# Fitting a helical minibinder to protocatechuate 3,4-dioxygenase subunit alpha

A surface that mixes aromatic rings with charged groups poses an awkward problem: a partner must cover the rings without leaving the charges stranded away from water. This site on the alpha subunit of protocatechuate 3,4-dioxygenase presented both on a set of strands, bordered by loops and a helix. The structures here were all computed, and each binding outcome was a prediction from a modeled interface, not a measurement.

Target sequence: MTTNSSNESSNESSNESSKITTSQTIGPFSHEAWQWSVDATADVETTAPTVTVRGVIYDGDGTPINDAQLEAWTPHAAQAEAQQAIPGFRRIPSGEAGEFQFRLSRPADAPADAPAAFVTIFARGLVKHQFTAVFLDDAPPSPLLAQVPEERRGTLLARRQPDGSYRWDIRMQGDGETVFFDYT

Starting 63-residue binder: SERKEILLRLLREGYEMMGGDDEAYRQYLLLMKPIAAAVFPEEEAEEVSRELDEIVEEVKRQQ

Structure prediction before any mutation:
Amino acid sequence: MTTNSSNESSNESSNESSKITTSQTIGPFSHEAWQWSVDATADVETTAPTVTVRGVIYDGDGTPINDAQLEAWTPHAAQAEAQQAIPGFRRIPSGEAGEFQFRLSRPADAPADAPAAFVTIFARGLVKHQFTAVFLDDAPPSPLLAQVPEERRGTLLARRQPDGSYRWDIRMQGDGETVFFDYT
Amino acid sequence: SERKEILLRLLREGYEMMGGDDEAYRQYLLLMKPIAAAVFPEEEAEEVSRELDEIVEEVKRQQ
């Protein structure tokens, strides 16, 4: 039996657990089902320094995408985030203005040239996920980044900000399109 | 384990987000298998990988 108890006509601050079964596909996507995965992969206590990346995801016309879902992952956070349900892995929705943010551990003993994260992107209307990686502009040169044509490497660089976070915008198509990796 | 069940659920939700495209999902599983290898002991990681393959095969039978 399907129960639709969402309250979409008032302020959307309600995070009460409305019961929506996983056997449903709702258009637009059910925020409750996706919110579970965001919550299940949210930050917990870590024993290591962290890196915060924030930005906006845009479509090919330069319009922010407010219904994207990102996954950010690094293998190097496993020990530091041992209390996390899935160490080093986050699911992150884009917000109303296309904004996203994630924070991951970057232990001092991790390879200095490793990407800050591997990133997978889902958006409504895509037939296929996109896969990429983000690097810190103040990290040592990465052999993985060096394989990217020099003129496009900047699309994978997160830029250090005055507050210590990093800015990385994602462009799905068009001028300045982010480099996406194919895998076969 | 609880961590294994969380991971498997995340992966199934990823499949649904791709509209059930089997080839896209296979590519996604290849990206996600290193996660299993990083967070589980080897035997459990292999078990998770087998379960993911079974999910893909079951979906293909429905096509």
């Amino acid at each position: 039996m399907t129960t639709n108890s969402s309250n979409e006509s008032s302020n959307e601050s309600s995070n009460e657990s409305s019961k929506i079964t996983t056997s449903q596909t709702i258009g637009p996507f059910s925020h409750e089902a996706w919110q579970w995965s965001v919550d299940a992969t949210a930050d917990v206590e870590t024993t290591a320094p962290t890196v915060t990346v924030r930005g906006v995801i845009y479509d090919g016309d330069g319009t922010p995408i407010n219904d994207a879902q990102l996954e950010a992952w690094t293998p190097h956070a496993a020990q530091a985030e041992a209390q996390q349900a899935i160490p080093g892995f986050r699911r992150i929705p884009s917000g109303e203005a296309g904004e996203f943010q994630f924070r991951l551990s970057r232990p001092a003993d991790a390879p200095a040239d490793a990407p800050a994260a591997f990133v997978t992107i889902f958006a409504r209307g895509l037939v296929k996920h996109q896969f990429t990686a983000v690097f810190l502009d103040d990290a040592p040169p990465s052999p993985l980044l060096a394989q990217v044509p020099e003129e496009r490497r900047g699309t994978l660089l997160a830029r250090r900000q005055p507050d210590g976070s990093y800015r990385w915008d994602i462009r799905m198509q068009g001028d300045g399109e982010t480099v996406f990796f194919d895998y076969t | 384990s609880e961590r294994k069940e969380i991971l498997l659920r995340l992966l199934r939700e990823g499949y649904e987000m791709m509209g059930g495209d089997d080839e896209a999902y296979r590519q996604y599983l290849l990206l996600m298998k290193p996660i299993a290898a990083a967070v589980f002991p080897e035997e459990e990681a292999e078990e998770v990988s087998r379960e993911l393959d079974e999910i893909v095969e079951e979906v293909k039978r429905q096509q």

The binder met the target with its first two helices. Each mutant was made from the baseline, meaning the best design so far, and compared with it.

## Helix 3 and the interface rim

L52M replaced a leucine in binder helix 3 that had no lasting contact with the target. Predicted binding was far stronger, and this mutant became the baseline. The methionine made no steady contact either, so the contacts did not explain the gain; an effect on the binder's own packing was one possibility.

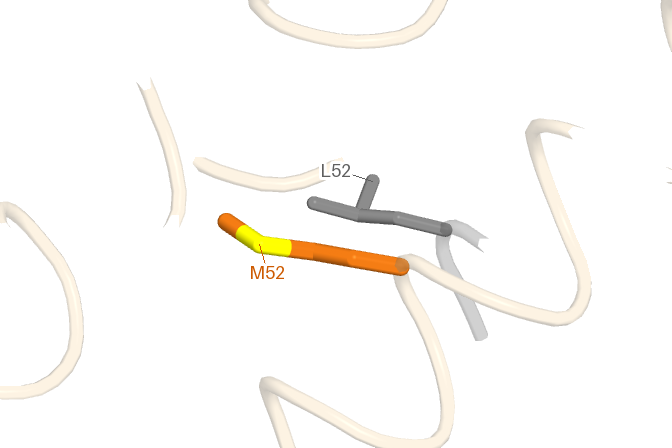
Close-up of L52M, with the old side chain gray and the new one orange; target residues, blue in other close-ups, are too distant to appear. Here and below, any dashes link polar atoms that lie close in one sampled model; the text follows the consensus of the predictions, so the two can differ.

R9N+Q27Y changed a helix 1 arginine lying against target W36 and a helix 2 glutamine hydrogen-bonded to target K128. Predicted binding was essentially unchanged, and the baseline stayed. N9 still met W36, while Y27 lay against target Y183 and bonded to its backbone, perhaps an even trade.

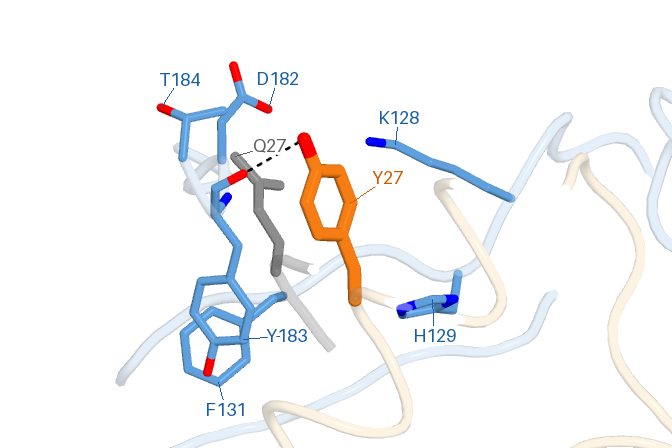
Q27Y beside target K128, F131, D182 and Y183.

I6H altered a helix 1 isoleucine nestled against target W36, A85 and I86. The mutant performed about like the baseline in silico and was not kept. Histidine retained W36 and A85 but lost I86. Gains elsewhere, including a hydrogen bond from binder E13 to target S37, may have compensated.

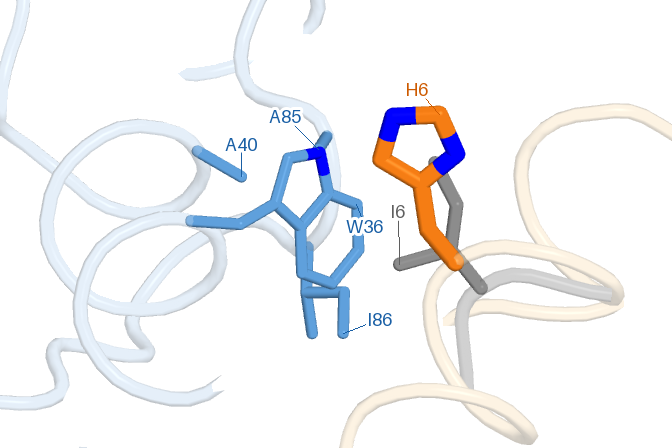
I6H among target W36, A40, A85 and I86.

## The strand face and its neighboring helix and loop

E13D+E23S+Y28N spanned both contact helices. Binder E13 had touched target W36 and formed a salt bridge with R91, whereas E23 had no steady partner. Binder Y28 had hydrogen-bonded to target E71 and R91 while resting on T120, F122 and H129. Predicted binding was far weaker. D13 and S23 only grazed the target, and N28 held none of the tyrosine's contacts. Losing a ring that served both polar and nonpolar neighbors seemed the likeliest cause, though it was not isolated.

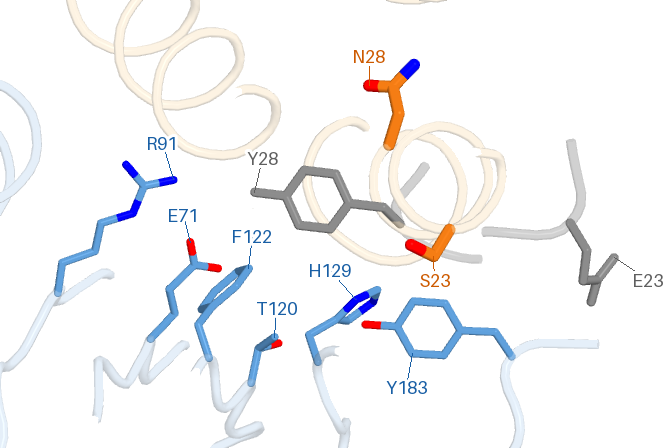
Y28N and E23S with target E71, R91, T120, F122, H129 and Y183.

In R9Q+M17N, the arginine had leaned on target W36, and the helix 1 methionine on target W34, Q69 and F122. This pair underperformed in silico. Q9 kept W36, but N17 reached only target F29 and W34, suggesting that a short amide could not stand in for a long, flexible hydrophobic chain.

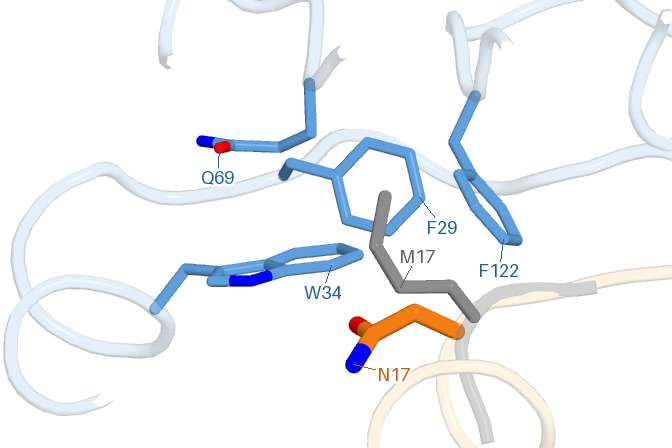
M17N near target F29, W34, Q69 and F122.

I6L exchanged the isoleucine against target W36, A85 and I86 for its isomer. Predicted binding weakened. Leucine touched the same residues, although binder L10 lost target T41. The contacts offered little explanation, but the different branching may have disturbed the local fit.

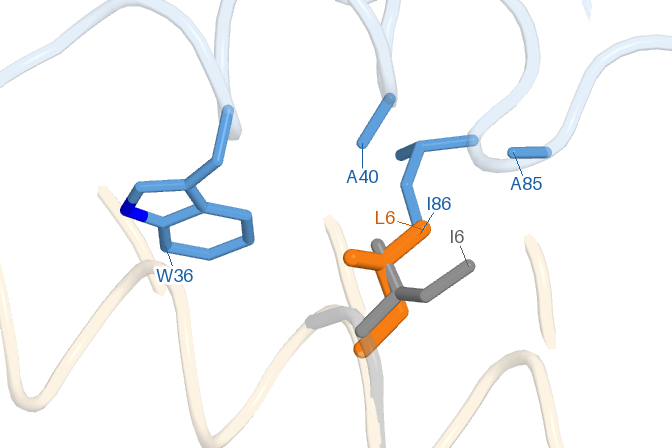
I6L with target W36, A40, A85 and I86.

On helix 2, I35Y replaced an isoleucine seated against target W73 and F89. The tyrosine mutant underperformed the baseline in silico. Y35 kept both partners and added a hydrogen bond to the backbone of target P87, but binder Y28 lost its bond to target R91. Accommodating the larger ring may have cost more than the new bond returned.

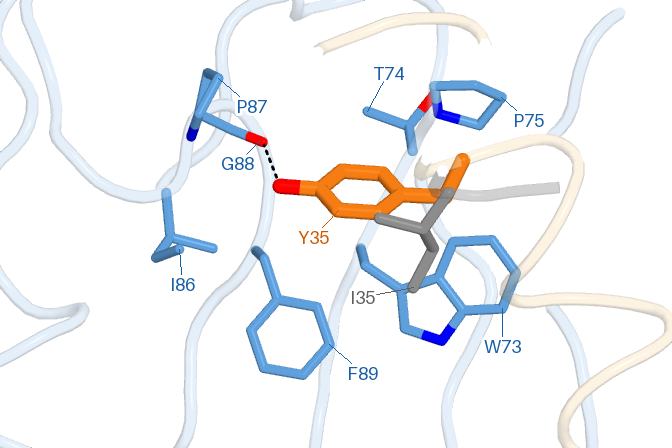
I35Y beside target W73, P87 and F89.

L10Y+Y28S changed the helix 1 leucine that touched target W36, S37, T41, F89 and R91, along with the tyrosine bonded to target E71 and R91. Predicted binding was much weaker. The binder could not be placed reliably, so no new contacts could be read. Crowding at position 10 and a cavity at 28 were both plausible.

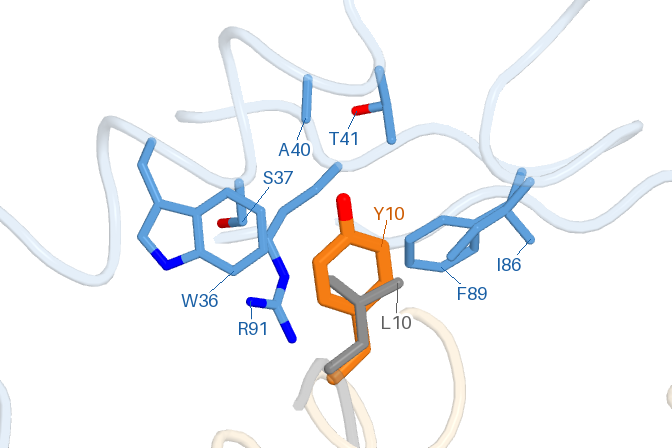
L10Y with target W36, S37, T41, F89 and R91.

I6V+L7R+P34A altered the isoleucine against target W36, A85 and I86, a neighboring leucine on I86, and a helix 2 proline that brushed target W73. In silico, the combination underperformed. The binder shifted: V6 lost I86, R7 lay along A85 and I86, and A34 had no steady partner. Binder R3 also lost its hydrogen bond to the target A85 backbone, so a looser hold on that loop may have contributed.

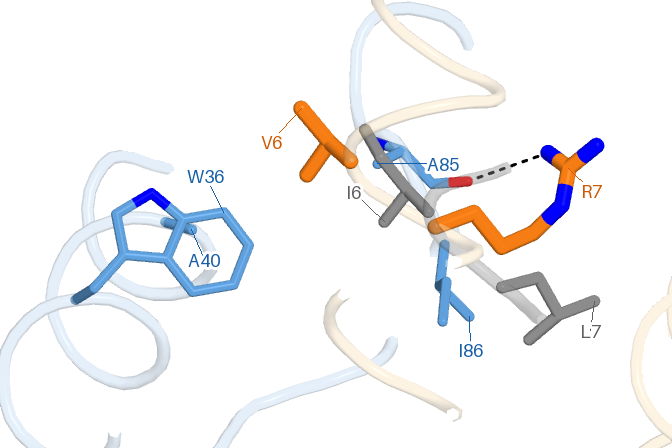
I6V and L7R near target W36, A40, A85 and I86.

## The target's C-terminal loop and nearby aromatics

Q27F+P34R replaced the glutamine bonded to target K128 and the proline at the edge of target W73. Predicted binding was stronger, and both substitutions joined L52M in the baseline. In a shifted pose, F27 settled among target F131, F181 and Y183, while R34 lay against W73. Aromatic packing and the attraction of arginine for an indole ring were both reasonable explanations, but their shares could not be separated.

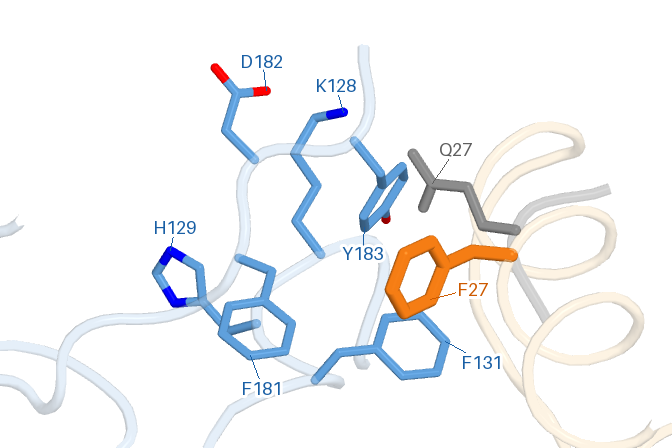
Q27F among target K128, F131, F181 and Y183.

R9Q, now on its own, removed an arginine touching target I20 and W36. The prediction hardly moved, and the baseline was retained. Q9 kept W36, so the charge appeared dispensable. This also pointed to M17N as the liability in R9Q+M17N, although the baseline had since changed.

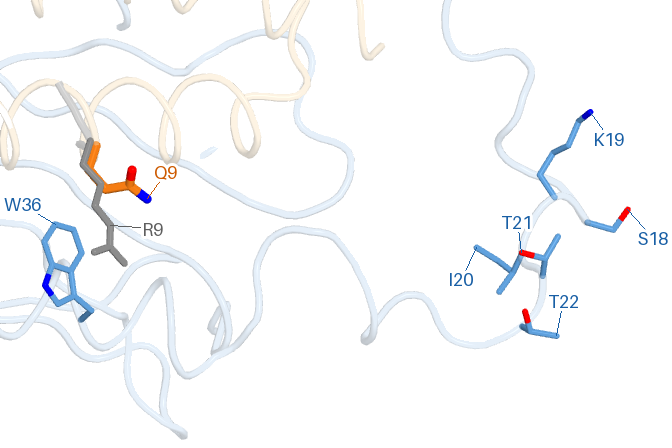
R9Q near target I20 and W36.

E23W+Y28K changed a helix 2 glutamate now resting on target Y183 and T184, and the tyrosine that bonded to target E71 and R91 while covering T120, F122 and F131. The mutant underperformed by a wide margin in silico. W23 touched target D182, and K28 formed a salt bridge with E71 but reproduced none of the ring's packing. A complementary charge apparently could not replace the tyrosine, though W23 may have shared the blame.

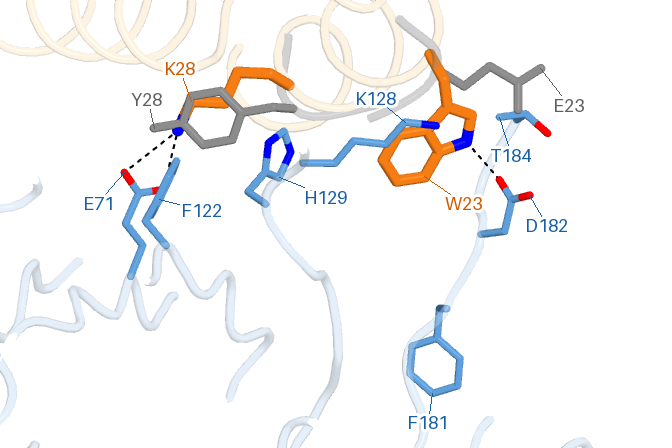
Y28K and E23W with target E71, F122, D182 and T184.

I6R+G19T+F27W replaced the isoleucine on target W36 and I86, a loop glycine skimming target L126 and Q130, and the phenylalanine on target F131, F181 and Y183. Predicted binding fell sharply. R6 traded I86 for target A85, W27 lost F181, and T19 bonded to the backbone of target L126 and H129. The binder moved and its Y28 lost target T120 and F131, which may have outweighed the new hydrogen bonds.

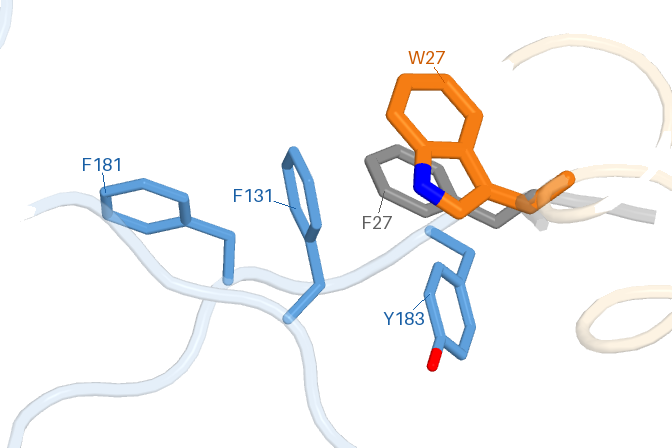
F27W beside target F131, F181 and Y183.

F27V+V39L shrank that same phenylalanine and enlarged a helix 2 valine touching target P87. The result was roughly a tie in silico, and neither substitution was kept. V27 held target F131 and Y183 without F181, while L39 reached target I86 as well as P87. Either the ring at 27 mattered little or the two changes offset each other.

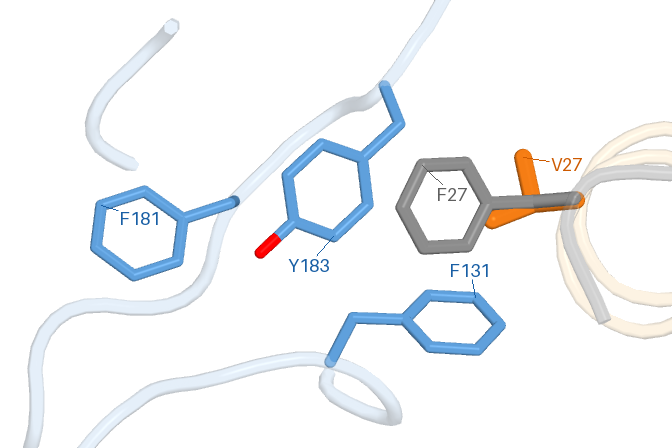
F27V beside target F131, F181 and Y183.

E2R+E13D+F27Q changed a helix 1 glutamate with no steady partner, the glutamate touching target W36 and paired with R91, and the phenylalanine in the target's aromatic cluster. This mutant outperformed the baseline in silico and replaced it. R2 and D13 only brushed target A40 and W36, respectively. The restored Q27 touched target F131 and hydrogen-bonded to D182 and the Y183 backbone, while binder L30 gained target Y183 and T184. Closer engagement of that loop may have helped, as might the altered charge, but no substitution was isolated. The gain came despite losing the R91 salt bridge, which further implicated Y28N in the earlier mutant containing E13D.

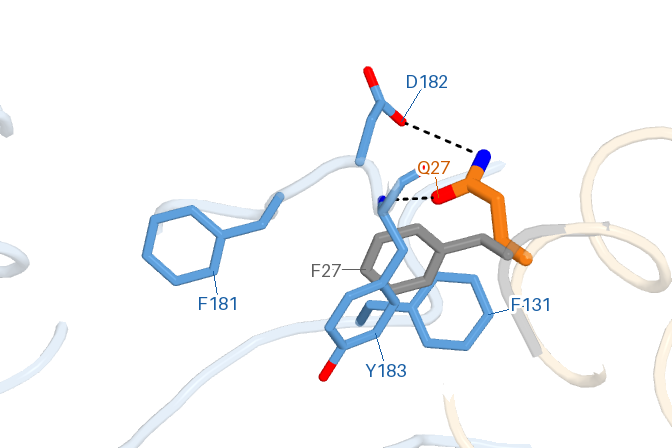
F27Q among target F131, F181, D182 and Y183.

## The flanks of the two contact helices

E16D+R26N shortened a helix 1 glutamate lying on target P28 and a helix 2 arginine just reaching target Y183. Predicted binding was weaker. D16 scarcely met P28, N26 had no steady contact, and binder M17 and A38 lost target Q69 and W73, respectively. Reach at the rim may have helped seat both helices.

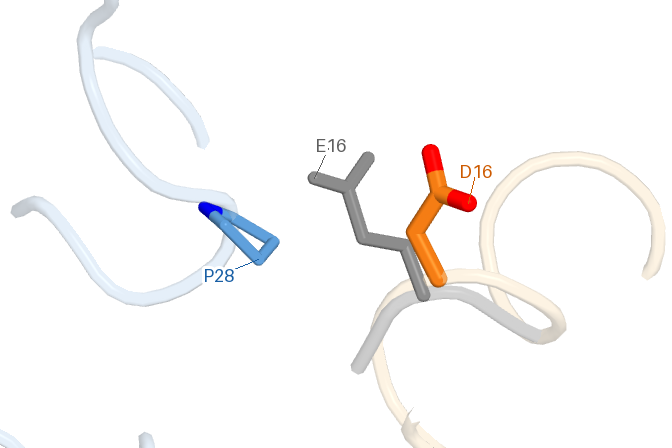
E16D next to target P28.

I6Y+A24V+A38S replaced the isoleucine on target W36 and I86 and two helix 2 alanines, A24 close to target Q130 and F131, and A38 against target W73. The mutant underperformed in silico. Y6 met target W36, A40 and A85, and V24 made fuller contact with Q130 and F131. However, S38 only grazed W73, and binder R34 lost target W73 and Y183. Poorer coverage of that tryptophan was one possible cause.

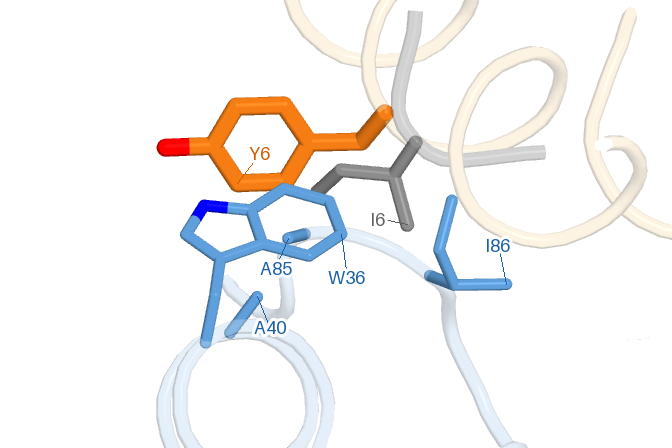
I6Y among target W36, A40, A85 and I86.

M18Y+R34Y changed a helix 1 methionine against target F122, Q130 and F131, and the arginine against target W73 and Y183. Predicted binding was far weaker. Y18 kept F122 and hydrogen-bonded to target H129, but Y34 hardly reached W73. The binder shifted, and its Q27 lost the bond to target D182. Rigid rings may have fitted poorly where flexible chains had followed the surface.

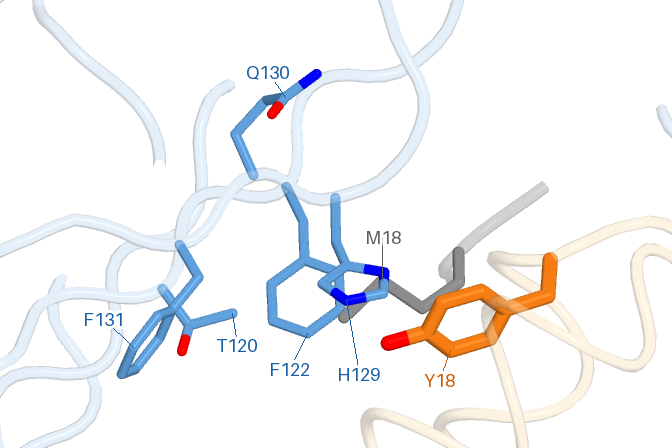
M18Y with target T120, F122, H129, Q130 and F131.

## The interface as a whole

The best design was the baseline established by E2R+E13D+F27Q. It differed from the start by E2R+E13D+P34R+L52M, with position 27 back at glutamine. Its interface was modeled with confidence, and its predicted binding was far stronger than that of the starting binder.

Final sequence: SRRKEILLRLLRDGYEMMGGDDEAYRQYLLLMKRIAAAVFPEEEAEEVSREMDEIVEEVKRQQ

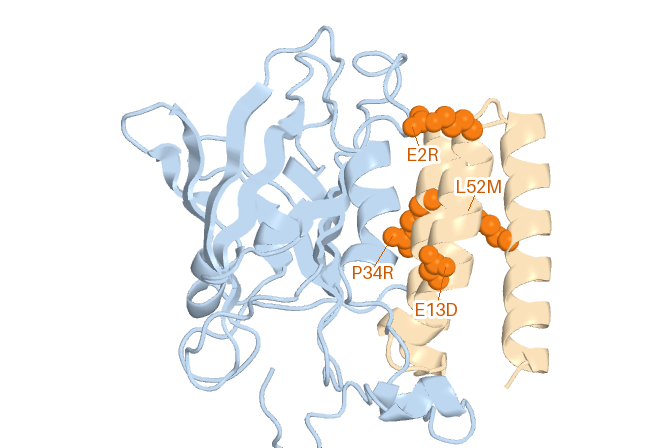
The final complex, with the target pale blue, the binder pale orange and side chains that differ from the start as orange spheres.

The predictions favored a tyrosine at binder position 28, with its ring over target T120, F122 and F131 and a hydrogen bond to E71. Every mutant that replaced it fared far worse, though each carried other changes. Around it, they favored moderately sized hydrophobic side chains: L10 against target W36 and F89, flexible methionines at 17 and 18 against target F122, and I35 against target W73 and F89. Away from the interface, methionine at 52 gave the only gain traceable to a single substitution.

At the rim, the favored design used R3 to bond to the backbone of target A82, Q84 and A85, R34 and A38 to cover target W73, and E16 to reach target P28. Its Q27 bonded to target D182 and Y183, although that position accepted varied chemistry. Binder position 9 tolerated amides, and position 6 accepted isoleucine or histidine more readily than leucine.

The predictions argued against tyrosine at binder position 35 and, less directly, against tyrosine at 10 or 18 and short polar residues at 17 or 28. New hydrogen bonds and salt bridges generally did not pay when they came with a disturbed fit on the target's strand face.